The target was a nuclease family protein from Alphaproteobacteria.

Target sequence: MTFLFIFFAAQLSCSPSVTDGDTIRCGEERIRLLGIDAPEMGGKCRPGRVCVAGDPKASKANLVRLMKVGPYKIERVGTDRYGRTLALVTAGGVDVGCAQLKAGQAVYVAKWDKGGRVRKACGL

Starting minibinder sequence: MKRLSPEERRELLARARRRLERARAGGDAEEFYRDARRIDPRVKPALPAVLARTHGEGQAITPEEFYEALIEILR

The two are predicted to dock like this:
Amino acid sequence: MTFLFIFFAAQLSCSPSVTDGDTIRCGEERIRLLGIDAPEMGGKCRPGRVCVAGDPKASKANLVRLMKVGPYKIERVGTDRYGRTLALVTAGGVDVGCAQLKAGQAVYVAKWDKGGRVRKACGL
Amino acid sequence: MKRLSPEERRELLARARRRLERARAGGDAEEFYRDARRIDPRVKPALPAVLARTHGEGQAITPEEFYEALIEILR
């Protein structure tokens, strides 16, 4: 019996770690927070893209703080061209992507916000 | 890291084609996410370049687009 569920949030079964202000790792899965962009560690961003202004260490530290409170839930919405999972992530009942935006530690990127999910979740 | 043999390339290509057919028929989301995180490391580096023509860095790709890109790399 196979069912397709639309808004099915799953529980993360790993000890998640933070790579930078918009990226989390859970075992082999690299999870990129949907629809936001944080300052890059090392001060570089891909050619043809505007680098996000701000302090990448502060952005990362804020996501580390947000991820200290469980339980963790994930809504996967797709994969990027690097094979990372694009998702909404909740830690301790808080959407951490929204929290990063509200703290000024990431910027919203409407073009990346599949289905307007971040806009709706964060009241943008 | 060793180069793909012709036999390995054919096997990966056949698998990608089967997965594209499944994706077109409605797919399986867990299968797709598993495939995306377990891309053969000899194939994975080519994926961003192939998809850059149609997708920016943070844009989601569909399962069909993913498997089509793998087929392009492997054939």
């Amino acid at each position: 019996m196979t069912f397709l569920f639309i808004f099915f949030a799953a529980q993360l079964s790993c000890s998640p770690s933070v790579t930078d202000g918009d990226t989390i790792r859970c075992g082999e899965e690299r999870i990129r927070l949907l629809g936001i962009d944080a300052p890059e560690m090392g001060g570089k961003c891909r050619p043809g893209r505007v680098c996000v202004a701000g302090d990448p260490k502060a952005s990362k530290a804020n996501l580390v703080r947000l991820m200290k409170v469980g339980p963790y839930k994930i809504e996967r919405v797709g994969t990027d061209r690097y094979g990372r999972t694009l998702a909404l992530v909740t830690a301790g009942g808080v959407d951490v992507g929204c929290a990063q935006l509200k703290a000024g530690q990431a910027v919203y990127v409407a073009k990346w916000d599949k289905g307007g999910r971040v806009r709706k979740a964060c009241g943008l | 890291m060793k180069r793909l043999s012709p036999e390995e390339r054919r096997e990966l290509l056949a698998r990608a084609r089967r997965r594209l057919e499944r994706a077109r028929a409605g797919g399986d989301a867990e299968e797709f996410y598993r495939d995306a995180r377990r891309i053969d490391p000899r194939v994975k580096p080519a994926l961003p370049a192939v998809l850059a023509r149609t997708h920016g860095e943070g844009q989601a790709i569909t399962p069909e687009e993913f498997y089509e890109a793998l087929i392009e790399i492997l054939r």

All structures and binding effects described here were computed, and none was measured.

## Trial 1: A60S

The binder mutation A60S was expected to reduce affinity relative to the starting design. A60 sat in a loop, grazing target T79, L86 and K114. Serine brushed the same residues and target G78, but its hydroxyl found no steady hydrogen bond. Elsewhere, binder Y33 lost its hydrogen bond to the backbone of target G78, and binder E57 stopped packing on target R46. An unpartnered polar group may have been a poor fit so near the target strand. The starting design remained the baseline.

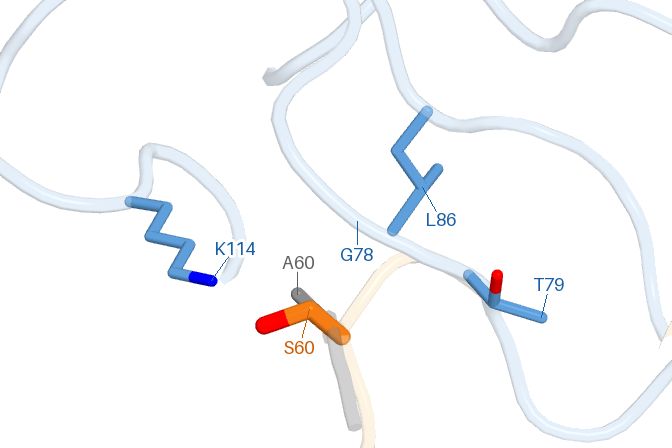
A60S is shown with target G78, T79, L86 and K114, with the old side chain in gray, the new one in orange and the target's residues in blue. Each close-up shows one of several predicted models, with close polar atoms joined by dashes; the text counts only contacts that most of the models share.

## Trial 2: I73A

With I73A, predicted affinity increased. Neither isoleucine nor alanine at this position in the binder's fourth helix made steady contact with the target. Binder I61 gained packing on target R81, binder K44 was no longer close to the like charge of target R30, and binder Q59 lost its packing on target K111. The smaller side chain may have let the binder settle differently, although the contacts did not establish a cause. I73A was carried forward into the baseline.

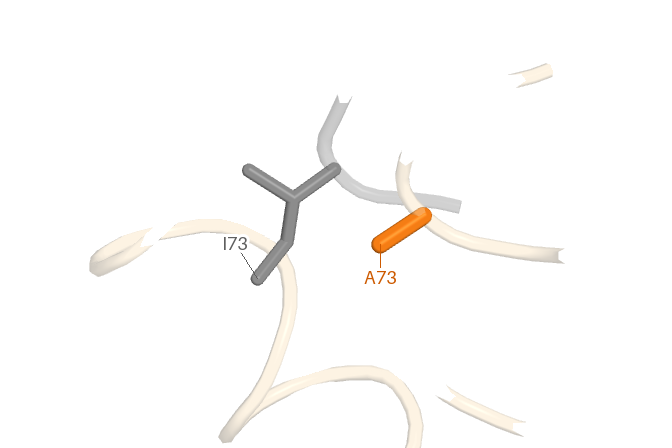
The close-up shows I73A, with no target residue near enough to be drawn.

## Trial 3: A29I

Predicted affinity decreased sharply with A29I. The alanine, in the binder's second helix, had no steady target contact, and isoleucine only skimmed target R76. Farther along the binder, A36 lost its packing on target T79, while R37 and R38 lost their packing and salt bridge, respectively, with target E28. New contacts from binder A60 to target L86 and K114, and a salt bridge from binder E65 to target K114, did not compensate. The bulkier side chain may have shifted the helix, and the mutation was dropped.

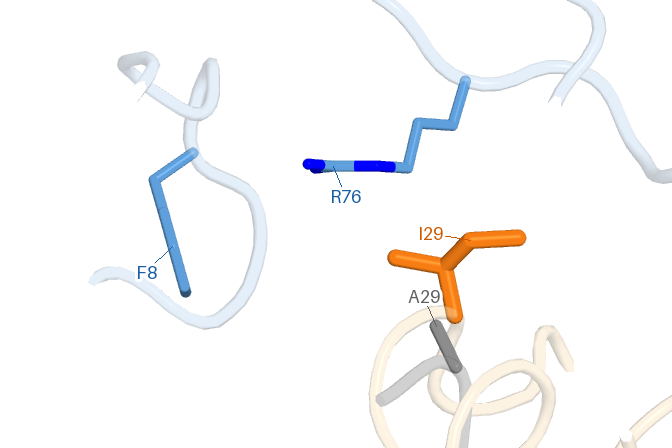
A29I is shown with target F8 and R76.

## Trial 4: Q59D

Q59D was expected to reduce affinity. In the baseline, this binder loop residue lay only loosely against target T79, D80, L86, K111 and W112, and aspartate did the same. The new negative charge formed no salt bridge with target K111, and it may have been unwelcome near target D80. The unchanged contacts offered no firmer explanation, and Q59 was kept.

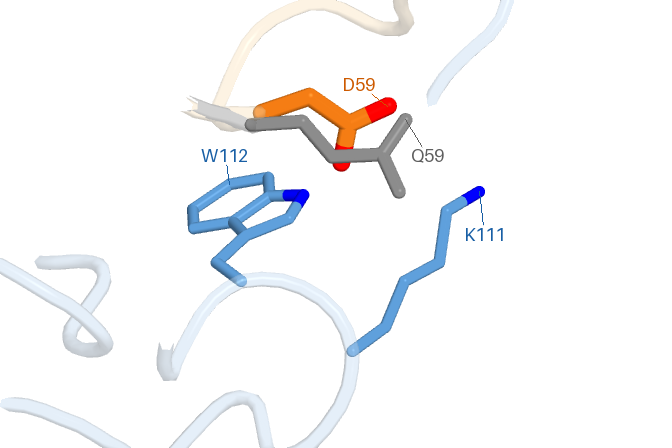
Q59D is shown beside target K111 and W112.

## Trial 5: R37H

R37H, in the binder's second helix, increased predicted affinity. Arginine had packed on target E28 and E29. Histidine packed on target E29, R30 and R84 and formed hydrogen bonds to the backbone of target R30 and G83. Its compact, mostly neutral ring can donate and accept hydrogen bonds, and probably sat between the target's arginines more easily than another positive charge could. The gain came even though binder A36 lost its packing on target T79 and binder K44 again approached target R30. The baseline became I73A/R37H.

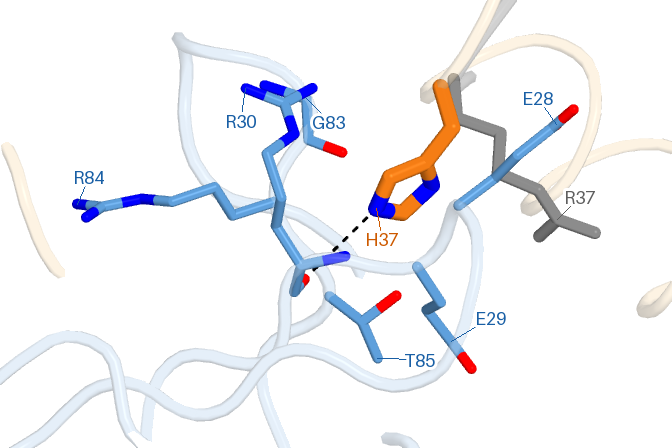
R37H is shown among target E28, E29, R30, G83, R84 and T85.

## Trial 6: H55F

Predicted affinity decreased with H55F. Binder H55, in a loop, made a hydrogen bond to target R81 through its own backbone, and phenylalanine preserved that bond. Binder A36, A52 and E57 gained contacts with target T79, R81 and Y82, respectively. However, binder H37 lost its packing on target R30, and binder P48 came away from target Y82. The polar histidine side chain may have helped shape the loop in a way that a hydrophobic ring could not. The baseline was unchanged.

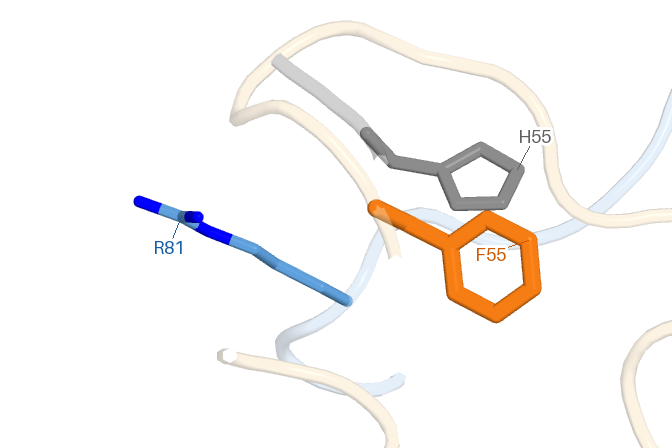
H55F is shown next to target R81.

## Trial 7: P45G

P45G left predicted affinity about the same. Neither residue at this position in the binder's third helix made steady contact with the target. Binder K44 moved away from the like charge of target R30, with no evident benefit. The site appeared to tolerate exchanging rigid proline for flexible glycine, but the mutation was not adopted.

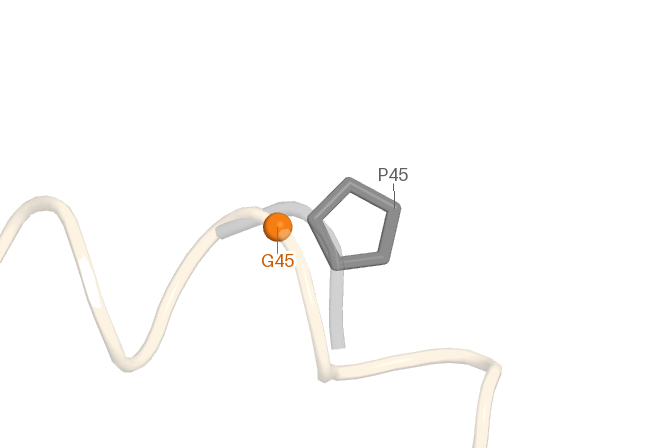
The close-up shows P45G, with no target residue within drawing range.

## Trial 8: A46D

A46D was expected to reduce affinity greatly. Binder A46, also in the third helix, had no steady target contact. The aspartate variant could not be placed on the target with confidence, so its contacts could not be interpreted. Aspartate is charged and generally less favorable than alanine within a helix, so it may have disturbed the binder's own structure. Alanine was retained.

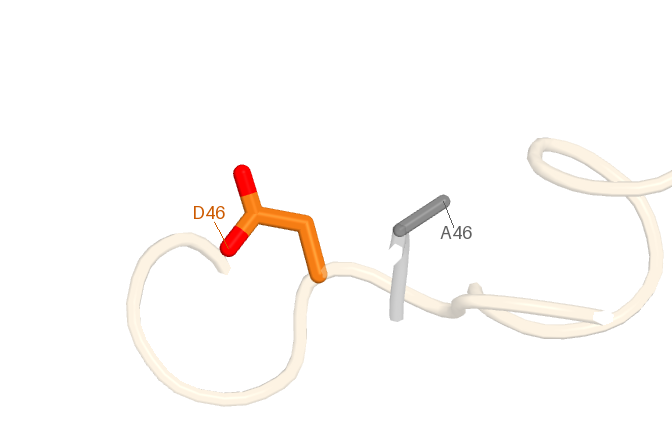
A46D is laid onto the earlier design's pose, with no target residue close enough to be drawn.

## Trial 9: R38Y

A large decrease in predicted affinity followed R38Y. From the loop after the binder's second helix, R38 had formed a salt bridge with target E28. Tyrosine, lacking the positive charge, made no steady target contact. Neighboring binder H37 also lost its backbone hydrogen bond to target R30 and its packing on target R30 and R84. The salt bridge therefore seemed to matter both directly and by holding the histidine in place. R38 stayed in the baseline.

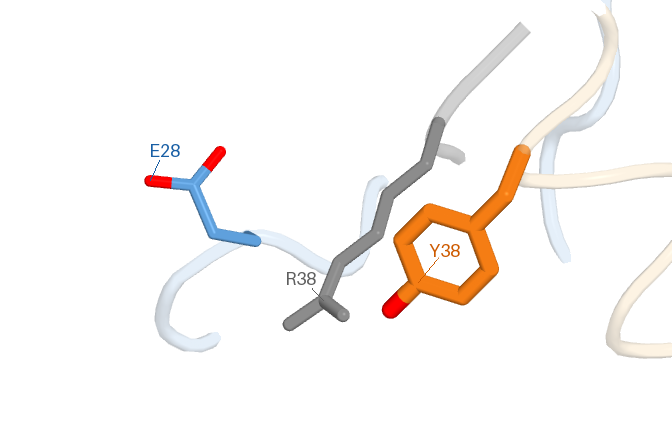
R38Y is shown with target E28.

## Trial 10: Y33W

Y33W was expected to reduce affinity substantially. Binder Y33, in the second helix, had packed on target R76, G78, T79 and T85 and hydrogen-bonded to the backbone of target G78. Tryptophan made only glancing contact with target E29, T79 and T85. Binder F32 lost its packing on target G78, and binder H37 lost its packing on target E29 and its bond to the target R30 backbone.

New contacts, including a hydrogen bond from binder H37 to target T85 and a salt bridge from binder E57 to target R84, did not offset this. The larger ring probably could not reproduce tyrosine's fit against the strands, and the mutation was discarded.

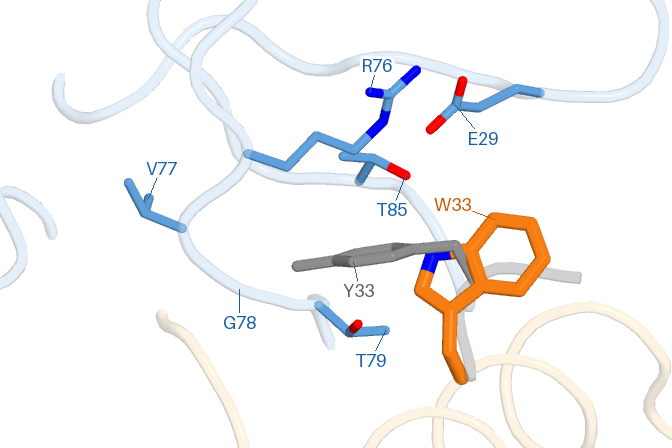
Y33W is shown with target E29, R76, V77, G78, T79 and T85.

## Trial 11: P48Y

P48Y was expected to enhance affinity. Proline, in the binder's third helix, had packed on target Y82. Tyrosine kept that packing and added a hydrogen bond to the backbone of the same residue. An aromatic ring with a polar tip plausibly suited this target loop, which offered both a ring and exposed backbone. Binder H37 gained packing on target E28 but lost its bond to target G83, and binder E57 gained packing on target W112. Binder F32 left target G78, and binder K44 moved away from target R30. The baseline became I73A/R37H/P48Y.

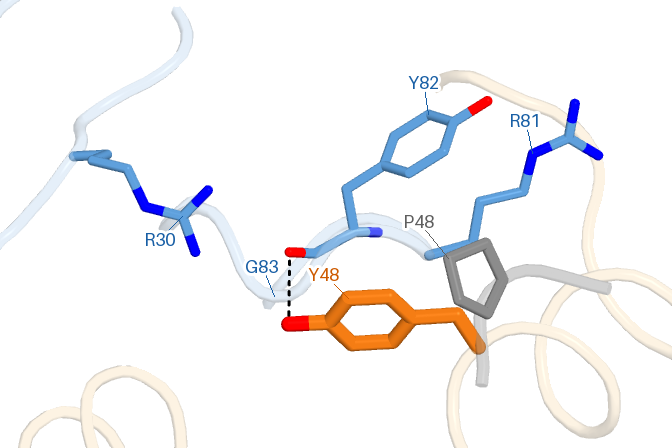
P48Y is shown with target R30, R81, Y82 and G83.

## Trial 12: H37R

Restoring the original arginine with H37R decreased predicted affinity. Binder H37 had packed on target E28, E29, R30 and R84 and hydrogen-bonded to the target R30 backbone, whereas arginine kept only the packing on the glutamates. Binder F32 and I61 gained packing on target G78 and T79, respectively, but binder L51 lost target R81 and binder E57 lost target W112. The result agreed with trial 5 and suggested that histidine's fit against target R30 and R84 still mattered with binder Y48 present. H37 was kept.

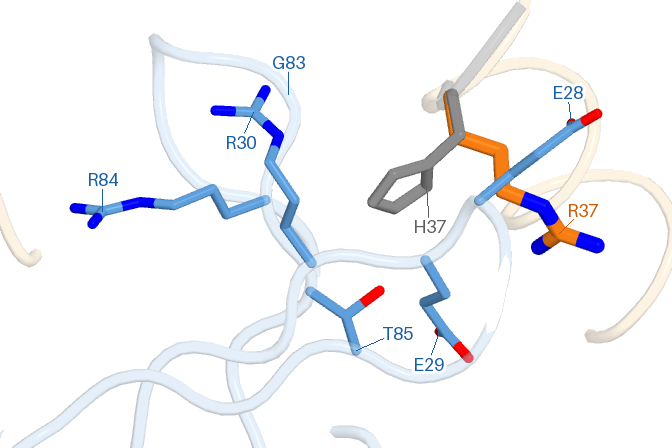
H37R is shown among target E28, E29, R30, G83, R84 and T85.

## Trial 13: G56L

With G56L, predicted affinity decreased steeply. The glycine, in a binder loop, had made only light contact with target R81. Leucine packed on target K111, and binder E57 traded its packing on target W112 for target Y82. Binder H37 also came away from target E28 and R30. Glycine permits backbone angles that are unfavorable for leucine, so the mutation may have reshaped the loop at a cost greater than the new packing repaid. It was not carried forward.

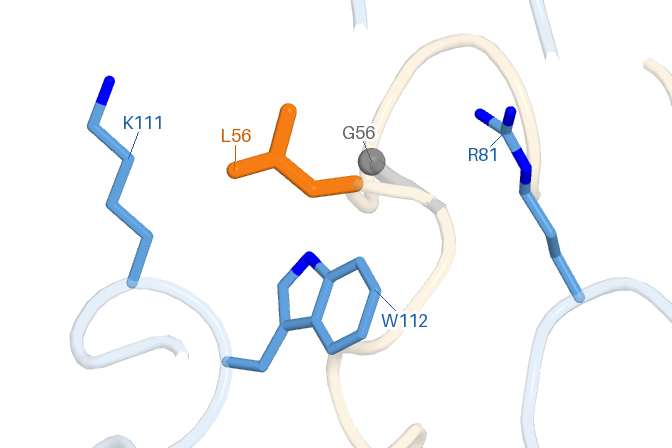
G56L is shown with target R81, K111 and W112.

## Trial 14: H55I

H55I was expected to reduce affinity by a wide margin. Isoleucine kept the hydrogen bond from the binder backbone to target R81 and added packing on that residue, while binder E57 gained contacts with target Y82 and W112. Binder Y48, however, lost its hydrogen bond to the target Y82 backbone. As with phenylalanine in trial 6, a hydrophobic residue at binder position 55 coincided with E57 moving onto target Y82 and position 48 losing an interaction there. That rearrangement may explain both results. H55 remained in the baseline.

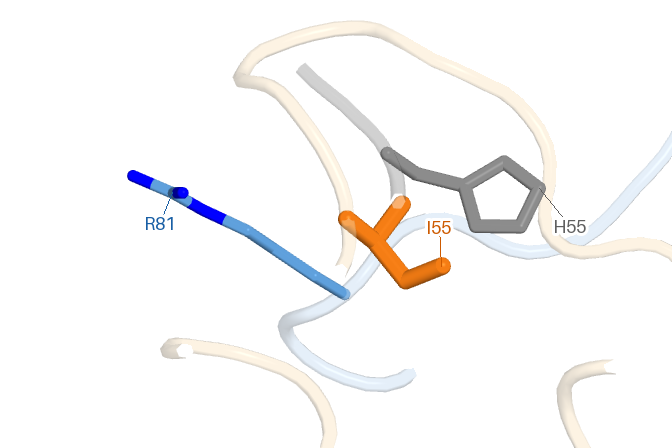
H55I is shown next to target R81.

## Trial 15: A36N

Predicted affinity decreased strongly with A36N. Alanine, in the binder's second helix, had only brushed target T79 and G83. Asparagine packed on target T79 and hydrogen-bonded to the target G83 backbone, and binder E57 and I61 gained contacts with target W112 and T79, respectively. Next door, though, binder H37 lost its packing and hydrogen bond with target R30, and binder R38 lost its salt bridge with target E28. The larger side chain probably displaced neighbors whose contacts were worth more than its own. The baseline kept A36.

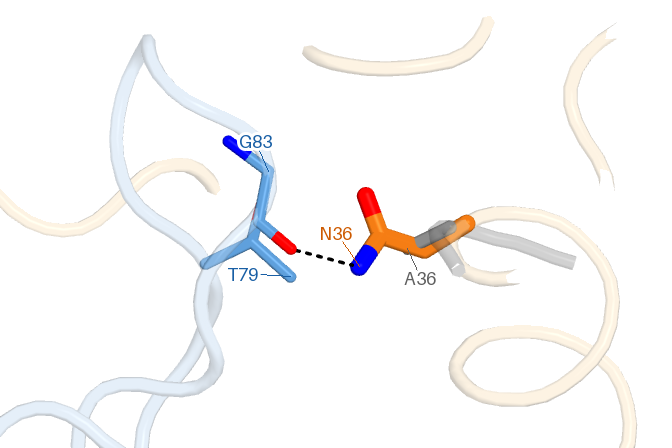
A36N is shown with target T79 and G83.

## Trial 16: I61Y

I61Y caused a large decrease in predicted affinity. Binder I61, in a loop, had formed a backbone-to-backbone hydrogen bond with target T79 and packed on target D80 and R81. No reliable binding arrangement emerged for the tyrosine variant. The longer aromatic side chain may not have fitted where the two backbones met so closely, though the cause remained uncertain. I61 was retained.

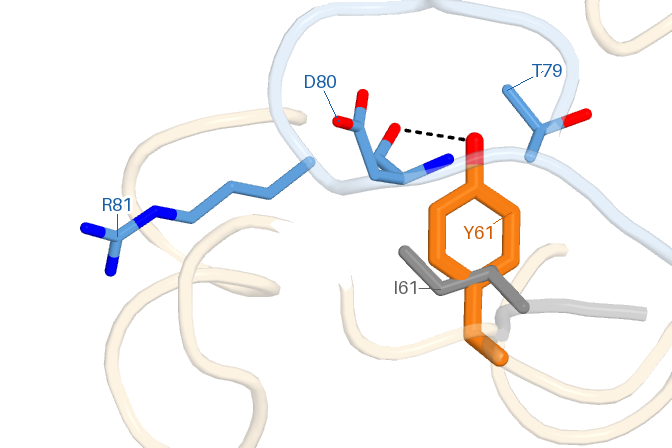
I61Y is shown with target T79, D80 and R81.

## Final design

The best design was I73A/R37H/P48Y. Its predicted affinity was far higher than that of the starting design, and its interface was modelled with confidence.

Final sequence: MKRLSPEERRELLARARRRLERARAGGDAEEFYRDAHRIDPRVKPALYAVLARTHGEGQAITPEEFYEALIEALR

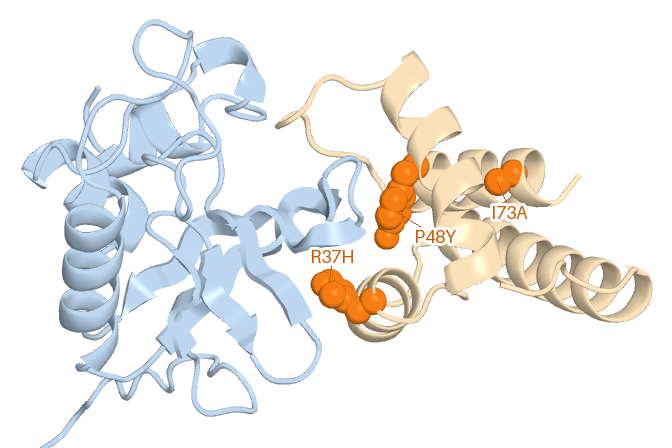
The whole final complex is shown with the target in pale blue, the binder in pale orange and the side chains that differ from the start as orange spheres.

## What the predictions favored

The predictions favored a binder that covered the target's R76–T85 strands and loop together with its E28–R30 segment, often through hydrogen bonds to the target backbone. Binder Y33 supplied a flat ring and a hydrogen bond at target G78, with binder F32 alongside on target T79. Binder position 37 favored a compact polar ring against target R30 and R84, and position 38 a positive charge for target E28. At binder position 48, tyrosine offered both packing and a hydrogen bond at target Y82. Binder I61 paired its backbone with target T79 and joined binder L51 and H55 around target R81, while binder E57 and A60 rested on target W112 and K114.

The predictions disfavored larger side chains at binder A29, Y33, A36, G56 and I61, hydrophobic replacements for H55, serine at A60 and aspartate at A46 or Q59. Added contacts did not pay when established ones, especially those of binder H37, R38 and Y48, were lost. Positions away from the target also mattered, with alanine favored over isoleucine at binder position 73.